Shaping a nanobody to fit archaeal Csl4

How can a binder satisfy a surface where acidic side chains sit among greasy ones? Carboxylates need polar partners when they lose their water, while nonpolar groups need a close fit. This site on Csl4, a component of the archaeal RNA-degrading exosome, spreads both kinds across strands and loops.

The target sequence is: MKQPGDVLASAMEYMPGKGVYEDNGELIAGVCGIVKEDTENMIISIEPSVSVPVEVKEGDKVFGKIQSVRDSMVSVEVLKVKGVKRSIGNYTVGTLHIAKMSKDFVSNIRELYQINDLIQATVIKAKPAIELTTSNGDDGVVYAKCDVTHDDLKIVDGKLWSEELRKVVNRKISKQYGKLQV

The starting nanobody is: EVQLLESGGGEVQPGGSLRLSCAASGFTFSIYIMSWYRQAPGKQREWVSYISVLGTTKYAESVKGRFTISRDNAKNTLYLQMSSLRAEDTAVYYCAKNGGPRGPPSSEENVDVWGQGTLVTVKP

Here is the predicted structure of the unmutated complex.
Amino acid sequence: MKQPGDVLASAMEYMPGKGVYEDNGELIAGVCGIVKEDTENMIISIEPSVSVPVEVKEGDKVFGKIQSVRDSMVSVEVLKVKGVKRSIGNYTVGTLHIAKMSKDFVSNIRELYQINDLIQATVIKAKPAIELTTSNGDDGVVYAKCDVTHDDLKIVDGKLWSEELRKVVNRKISKQYGKLQV
Amino acid sequence: EVQLLESGGGEVQPGGSLRLSCAASGFTFSIYIMSWYRQAPGKQREWVSYISVLGTTKYAESVKGRFTISRDNAKNTLYLQMSSLRAEDTAVYYCAKNGGPRGPPSSEENVDVWGQGTLVTVKP
């Protein structure tokens, strides 16, 4: 089993294959895995270790991006599970229904969320499809831009503010706004 | 400086066995293909065997089944176990570090550094 950064062979003898890169005349593992050799073509490769993909589970906090806004729901591209260093590696979409967005009554989703907002949400169902809620006080928008000016929106007195428009912009704001760590 | 130092040569009866060793120093042994060559009196030097970085072995047809190449990366040592020796195996045997600019691993053009050689004599 090789780790990223392990020196495998001289580049004078071998070509780099899958999972291998050349640096200063040496072939180096770029991923974890088992080294494989093709002696007919003099290629060294890493066959990646089989790993369990990052799975989204009920109760997880996730970060995602609003993809679409409809009358009764939004689609959210789920990007990362909070507290898990590795990002979700495949395209993953969840649904945030209007009834799950806030503890207060919501009449217009667009007062809470816009396309491309980054949000924190809680997973309420993972199978057969991901369903989300932002009713929790920690959940909501963690980063947004103004949809007119594309300026970053800042918190002023507990509300989102557009510097260029010089006005308040409505969102359901997470307590974590502006604190996103990548 | 790269150094290759062969040992284990000597005289042997037909059908006998010898084990050659090659102590390597001055380079990262484990990342190079290593080879054995031999040169009989009055003949051109010929490839005998190589062992790859992962331990894959290849042999000249004339020695296949009788010779075994191996390496110990922890000791920086290359070996050639020779058995069922014949008179035509009489030669100076050379350890070689591959990594030269040309040719496949079984070609002299791929040799970067040669050892001084050790003589193997198979008596009539």
């Amino acid at each position: 089993m090789k780790q990223p950064g392990d020196v495998l062979a001289s580049a004078m003898e071998y070509m780099p294959g899958k999972g291998v890169y050349e640096d200063n005349g040496e072939l180096i593992a770029g991923v974890c895995g088992i080294v494989k050799e093709d002696t007919e073509n003099m290629i060294i490769s890493i066959e990646p270790s089989v790993s369990v993909p990052v799975e989204v589970k009920e109760g997880d906090k996730v970060f995602g991006k609003i993809q679409s806004v409809r009358d009764s729901m939004v689609s959210v591209e789920v990007l990362k599970v909070k507290g898990v260093k590795r990002s979700i590696g495949n395209y993953t979409v969840g649904t945030l229904h209007i009834a799950k967005m806030s503890k207060d009554f919501v009449s217009n989703i667009r007062e809470l969320y816009q396309i491309n907002d980054l949000i924190q949400a809680t997973v309420i169902k993972a199978k057969p499809a991901i369903e989300l809620t932002t009713s929790n006080g920690d959940d909501g928008v963690v980063y947004a831009k103004c949809d007119v000016t594309h300026d970053d929106l800042k918190i002023v007195d507990g509300k989102l503010w557009s510097e260029e428009l010089r006005k308040v912009v409505n969102r359901k704001i997470s307590k974590q706004y502006g604190k996103l760590q990548v | 400086e790269v150094q290759l130092l062969e040992s284990g040569g000597g005289e042997v009866q037909p059908g006998g066995s010898l084990r050659l060793s090659c102590a390597a120093s001055g380079f990262t042994f484990s990342i190079y293909i290593m080879s054995w060559y031999r040169q009989a009196p009055g003949k051109q030097r010929e490839w005998v065997s190589y062992i790859s970085v992962l331990g894959t072995t290849k042999y000249a047809e004339s020695v296949k089944g009788r010779f075994t190449i191996s390496r110990d990366n922890a000791k920086n040592t290359l070996y050639l176990q020779m058995s069922s020796l014949r008179a035509e195996d009489t030669a100076v045997y050379y350890c070689a570090k591959n990594g030269g600019p040309r040719g496949p691993p079984s070609s002299e053009e791929n040799v970067d550094v040669w050892g001084q050689g050790t003589l193997v004599t198979v008596k009539p």

All structures and binding changes here come from a computer model's assessment of predicted interfaces, not from measurement. Residues are numbered sequentially along each chain, not by an antibody scheme. Each variant is made from, and compared with, the best design so far, called the baseline.

What does Y32H/D112A do? The binder's Y32, in CDR1, rests against target S10, while D112 in CDR3 has no lasting contact. The pair is expected to enhance affinity and becomes the baseline. H32 packs against target E13 and hydrogen-bonds to it, and the binder's backbone bond to E13 shifts from G99 to I33. A112 stays off the target, so better pairing of the glutamate is the likelier cause, though neither mutation is tested alone.

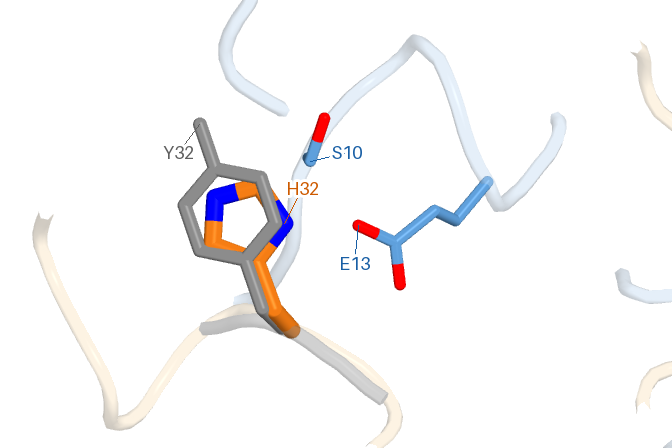
Y32H is shown near target S10 and E13, with the old side chain in gray, the new one in orange and target residues in blue. These views use one predicted model apiece and draw its polar contacts as dashes; only those that persist from model to model count as bonds in the text.

How does H32K/V53W fare? H32 bonds to target E13, and V53 in CDR2 lies against target A9 and Y14. This variant is expected to reduce affinity sharply. The model finds no reliable way to dock it. Lysine could in principle pair with a glutamate, but it may reach differently from histidine, and tryptophan may overfill the valine's space.

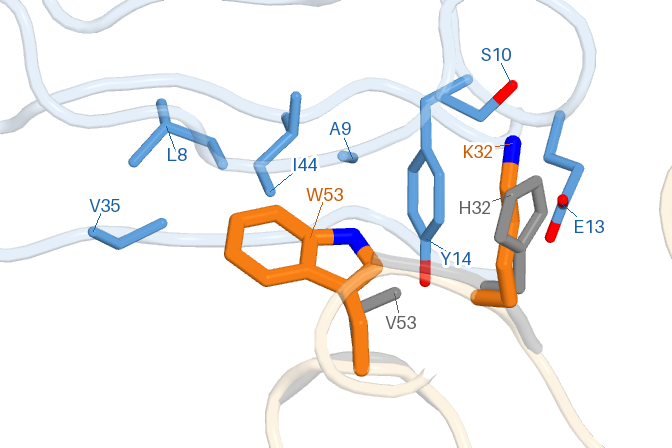
H32K/V53W is laid onto the earlier design's pose, near target A9, E13 and Y14.

What about H32N/Y50H? H32 is a partner of target E13, whereas Y50 in CDR2 only grazes target T39. Reduced affinity is expected. N32 just brushes target S10 and H50 makes no steady contact, although I33 now leans on E13. Losing the histidine's bond is a plausible cause, but Y50H may share the blame.

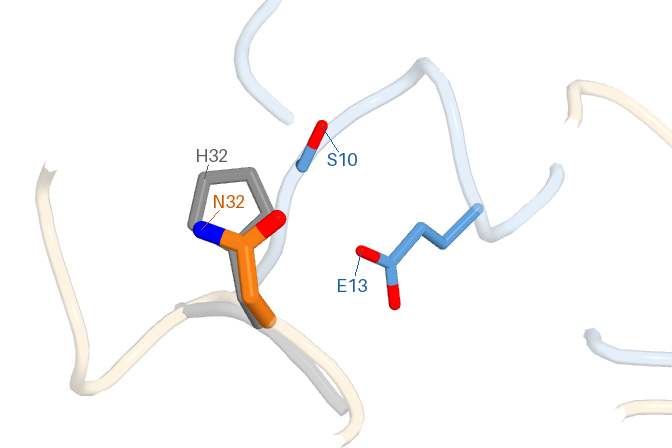
H32N is shown with target S10 and E13.

What follows from T56Y? In CDR2, T56 hydrogen-bonds to target E37. The mutation is expected to reduce affinity. Y56 lies against target T39 without making that bond, and I33 gains contact with target E13. Tyrosine probably carries its hydroxyl too far out to stand in for threonine's.

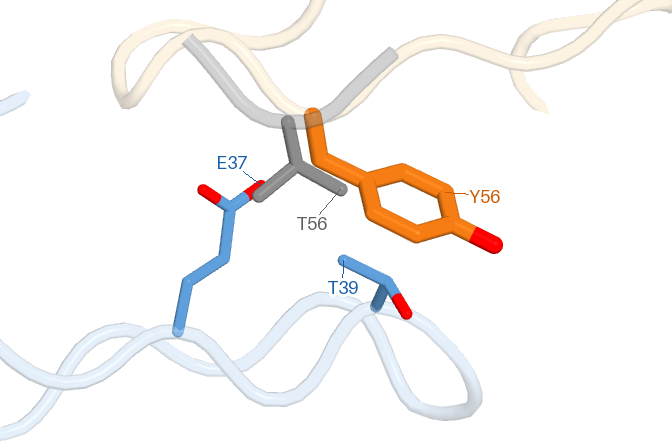
T56Y is shown with target E37 and T39.

Does I31M make a difference? I31 in CDR1 covers target V7, L8, A9 and S10, and its backbone bonds to that of S10. The model expects affinity to fall. M31 keeps the backbone bond and reaches target E26, but leaves L8. A flexible, unbranched chain may fit this patch less snugly than isoleucine.

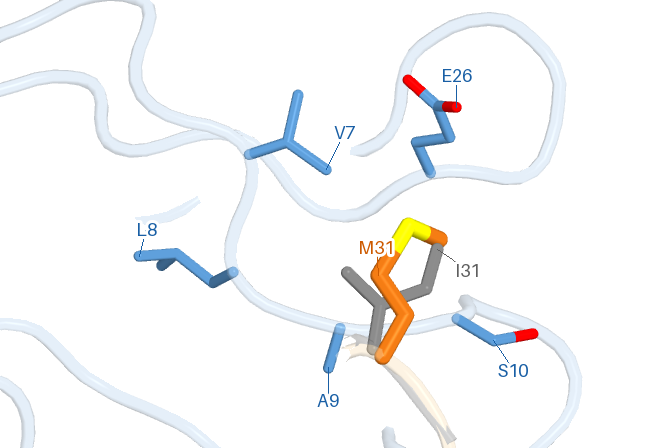
I31M is shown with target V7, L8, A9, S10 and E26.

What happens with V53I/P101G? V53 touches target A9 and Y14, and P101 in CDR3 has no stable contact. Enhanced affinity is expected, and both mutations are carried forward. I53 additionally reaches target I44, I33 settles against target E13, and G101 skims target M12. The neighbouring R102 gains a backbone bond with M12 and a salt bridge to target E22. Fuller nonpolar packing and a loop freed from proline could each contribute.

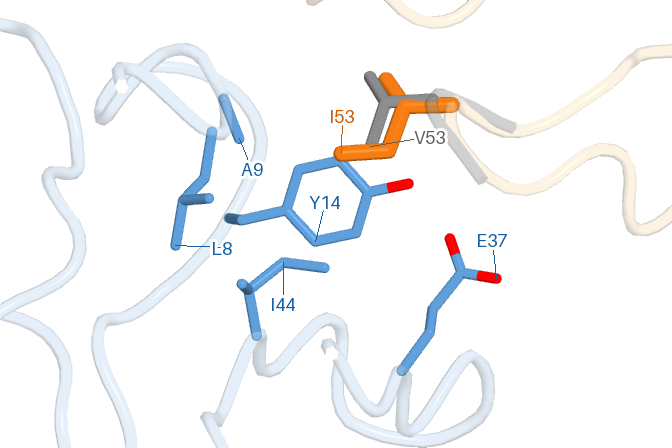
V53I is shown with target A9, Y14 and I44.

Where does I31F/I33M lead? I31 lies along target V7 to A9 and bonds to the S10 backbone, while I33, also in CDR1, contacts target E13 and Y14. A large reduction in affinity is expected. No dependable complex emerges, perhaps because CDR1 needs the compact, branched shape of one or both isoleucines.

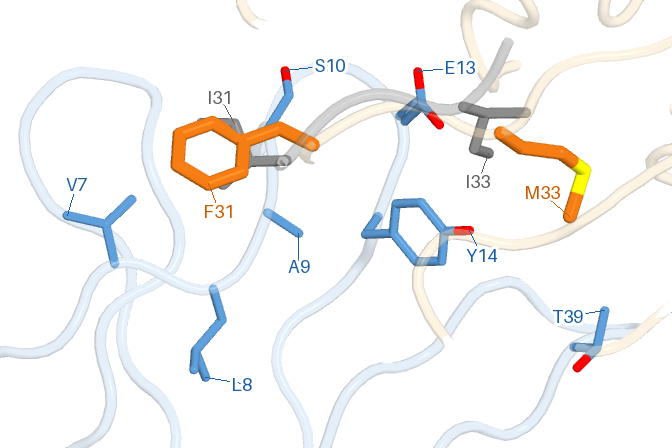
I31F/I33M is shown with target V7 to S10, E13 and Y14.

And I31M/S52P? I31 sits on target V7 to A9, and S52 in CDR2 hydrogen-bonds to target E37. Together the mutations are expected to reduce affinity greatly, and the binder's placement becomes uncertain. I31M is already unfavorable on an earlier baseline. Proline probably adds to the cost by removing a hydroxyl and constraining the backbone.

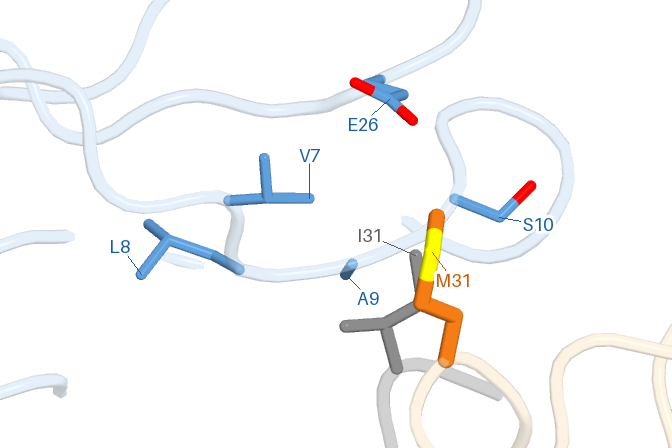
I31M is shown beside target V7 to S10 and E26.

What comes of S52K/T56I? Both original residues hydrogen-bond to target E37, and T56 also touches target T39. Predicted affinity drops steeply, and no trustworthy arrangement is found. With both hydroxyls gone, a long lysine apparently cannot make up for them, despite a charge that complements the glutamate.

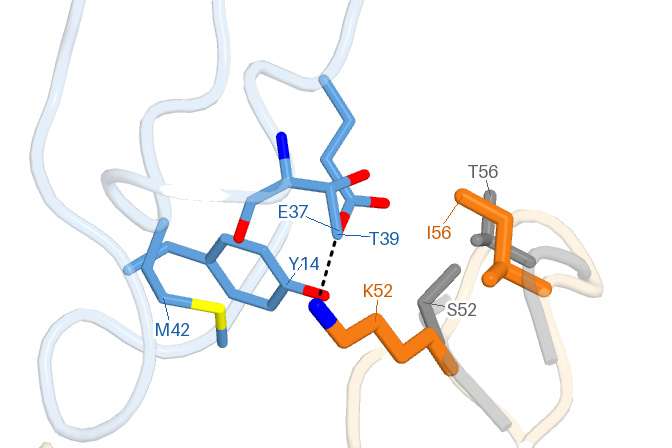
S52K/T56I is shown with target Y14, E37, T39 and M42.

Does G103A matter? G103 in CDR3 makes only glancing contact with target M42. The mutation is expected to enhance affinity and joins the baseline. A103 has no steady partner, I31 loses contact with target V7 and A9, and I53 also leaves A9. These contacts do not explain the gain, though alanine might limit the loop's flexibility.

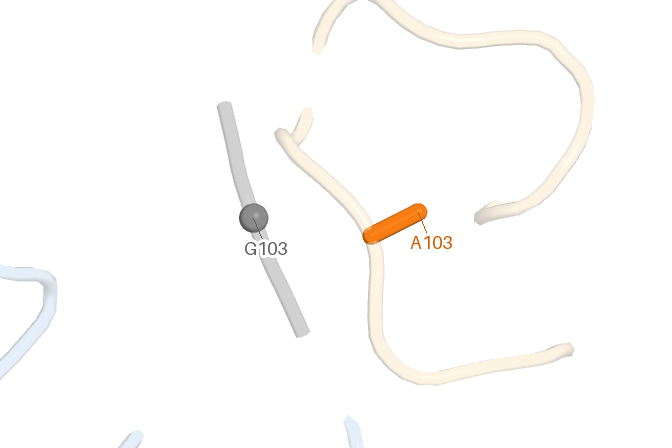
G103A is shown with no target residue close enough to draw.

How does I31N/I53M compare? I31 now rests on target L8, while I53 packs against target Y14 and I44 and bonds to Y14 through its backbone. The pair is expected to reduce affinity substantially. N31 only skims the target, and M53 trades I44 for A9. Binder R102 and N110 gain contacts with target A11 and M12, respectively, but these seem not to repay the lost nonpolar packing.

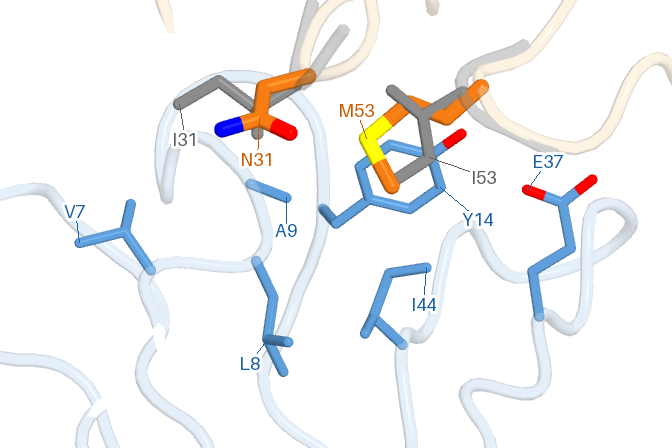
I31N/I53M is shown with target L8, A9, Y14 and I44.

What is the effect of N110T? N110 in CDR3 lightly touches target M12 and E13. Affinity is expected to decline. T110 has no persistent contact, although I53 regains target A9. Threonine may be too short to offer a polar group where asparagine can, but such faint contacts are thin evidence.

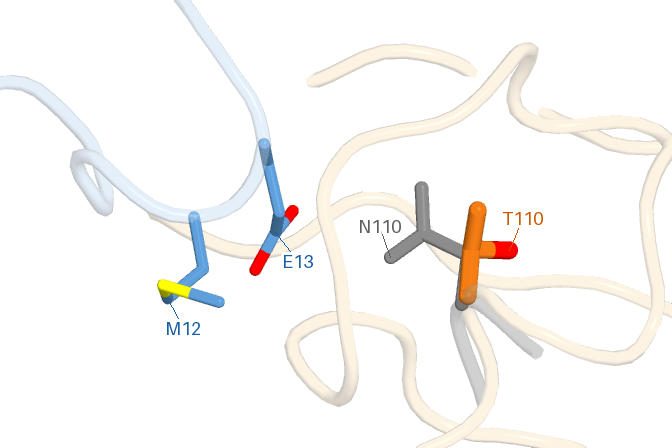
N110T is shown with target M12 and E13.

What if CDR1 carries I31K/I33N? I31 contacts target L8, and I33 lies against target E13 and Y14 with a backbone bond to E13. The expected result is much lower affinity. N33 adds hydrogen bonds to both residues and R102 moves against them, but K31 merely grazes target V7 and E13. H32 loses its packing with E13, and I53 loses target I44 and its bond to Y14. The new polar contacts apparently do not compensate for the disturbed fit.

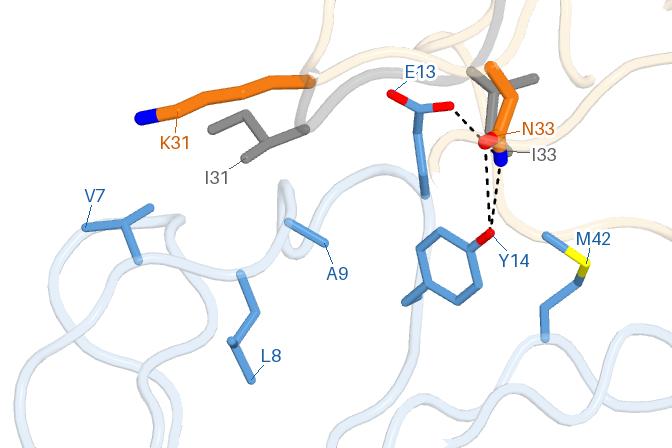
I31K/I33N is shown with target V7, L8, E13 and Y14.

How is L54W received? L54 in CDR2 lies across the target strand at V35, K36 and E37, and its backbone bonds to E37. The mutation is expected to reduce affinity severely. The model cannot place the binder with confidence, which suggests that the broad indole ring does not fit where leucine does.

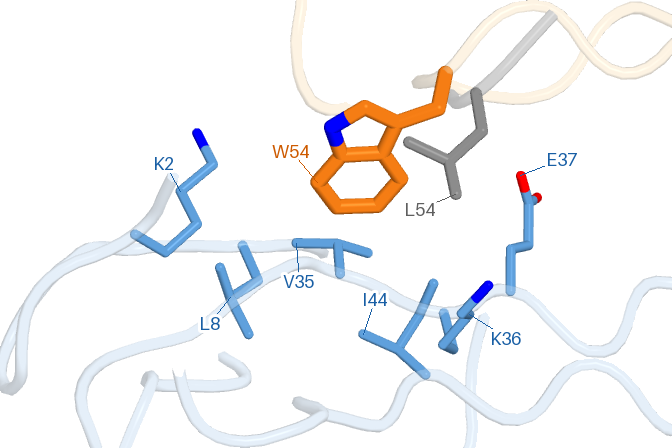
L54W is shown with target V35, K36, E37 and I44.

What does I53Y/L54K bring? I53 meets target Y14 and I44, and L54 covers target V35 to E37. A steep loss of affinity is predicted, with no convincing bound arrangement. A larger ring may crowd the first position, while lysine puts a charge where leucine supplies nonpolar packing. Their effects cannot be separated here.

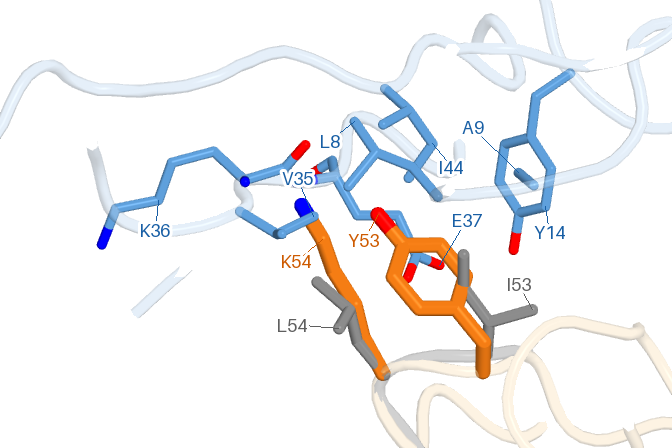
I53Y/L54K is laid onto the earlier design's pose, near target Y14, V35 to E37 and I44.

And I53W on its own? I53 sits against target Y14 and I44. This single mutation is expected to reduce affinity greatly, and it leaves the binding geometry unresolved. Crowding is the likely reason, consistent with the paired variants that put an aromatic ring here.

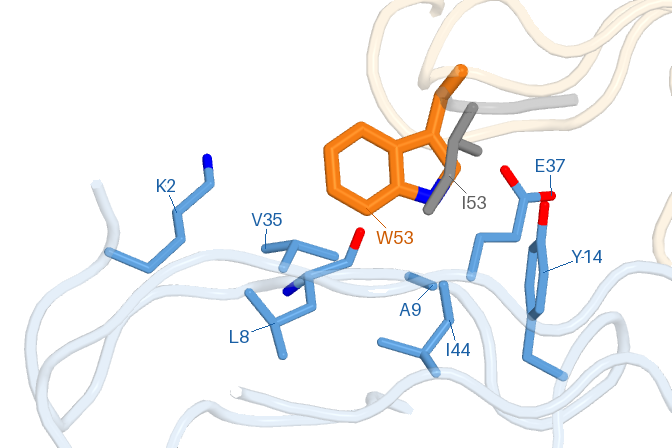
I53W is shown with target A9, Y14, V35 and I44.

What changes with G101K? G101 in CDR3 just brushes target M12. The mutation is expected to enhance affinity, so it enters the baseline. K101 also only brushes M12, but N110 now hydrogen-bonds to that residue's backbone. A positive charge may suit the acidic surroundings, or the loop may settle differently, though no salt bridge from the lysine appears.

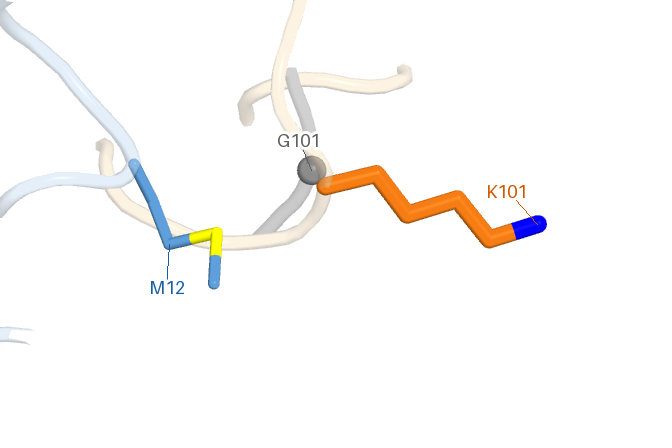
G101K is shown with target M12.

How does H32Y/I33T, which restores the starting tyrosine, turn out? H32 and I33 both bond to and pack against target E13, and I33 also touches target Y14. The pair is expected to reduce affinity markedly. Y32 returns to target S10, while T33 bonds to E13 but loses the isoleucine's packing. I53 and N110 lose their hydrogen bonds, and binder N98 leaves E13. New contacts from I31 to target A9 and from R102 to target M12 and M15 seem unable to offset the looser fit around E13 and Y14.

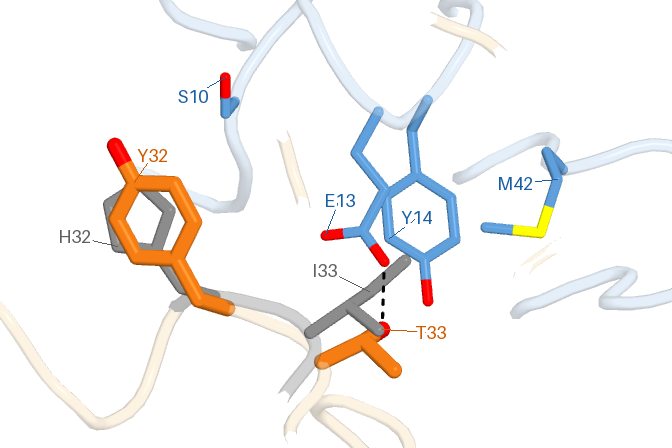
H32Y/I33T is shown with target S10, E13, Y14 and M42.

The best design overall carries Y32H/V53I/P101K/G103A/D112A, with position 101 reaching lysine by way of glycine. Together these mutations are expected to enhance affinity greatly over the start, and the interface is predicted with confidence.

Its sequence is: EVQLLESGGGEVQPGGSLRLSCAASGFTFSIHIMSWYRQAPGKQREWVSYISILGTTKYAESVKGRFTISRDNAKNTLYLQMSSLRAEDTAVYYCAKNGGKRAPPSSEENVAVWGQGTLVTVKP

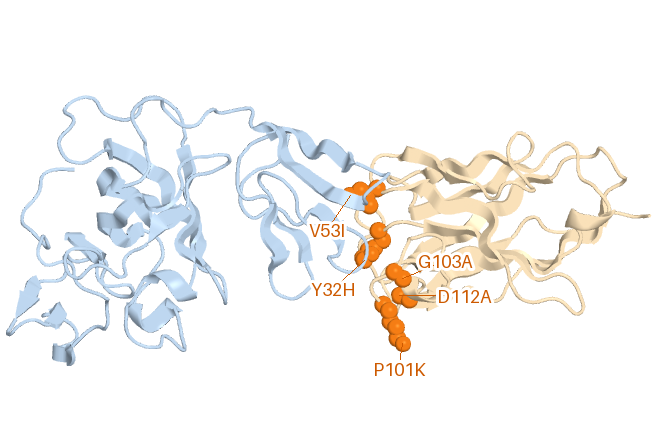
The whole final complex is shown with the target in pale blue, the binder in pale orange and side chains that differ from the start as orange spheres.

So what does this target want from a binder? The predictions favor branched, nonpolar side chains at the core: I31 on target L8, I33 on target E13 and Y14, I53 on target Y14 and I44, and L54 along target V35 to E37. Around them, they favor well-placed polar partners for the glutamates, with H32 for target E13 and the small hydroxyl residues S52 and T56 for target E37.

The modelled interface also joins K58 to target E40 and R102 to target E22 through salt bridges, and sets P105 against target M42, though no variant tests these positions. Elsewhere in CDR3, the predictions prefer lysine at 101, alanine at 103 and asparagine at 110. They disfavor tryptophan at 53 or 54, tyrosine at 56, methionine at 31, and combinations that strip away the partners of E13 or E37 or make the core polar, even when new hydrogen bonds form.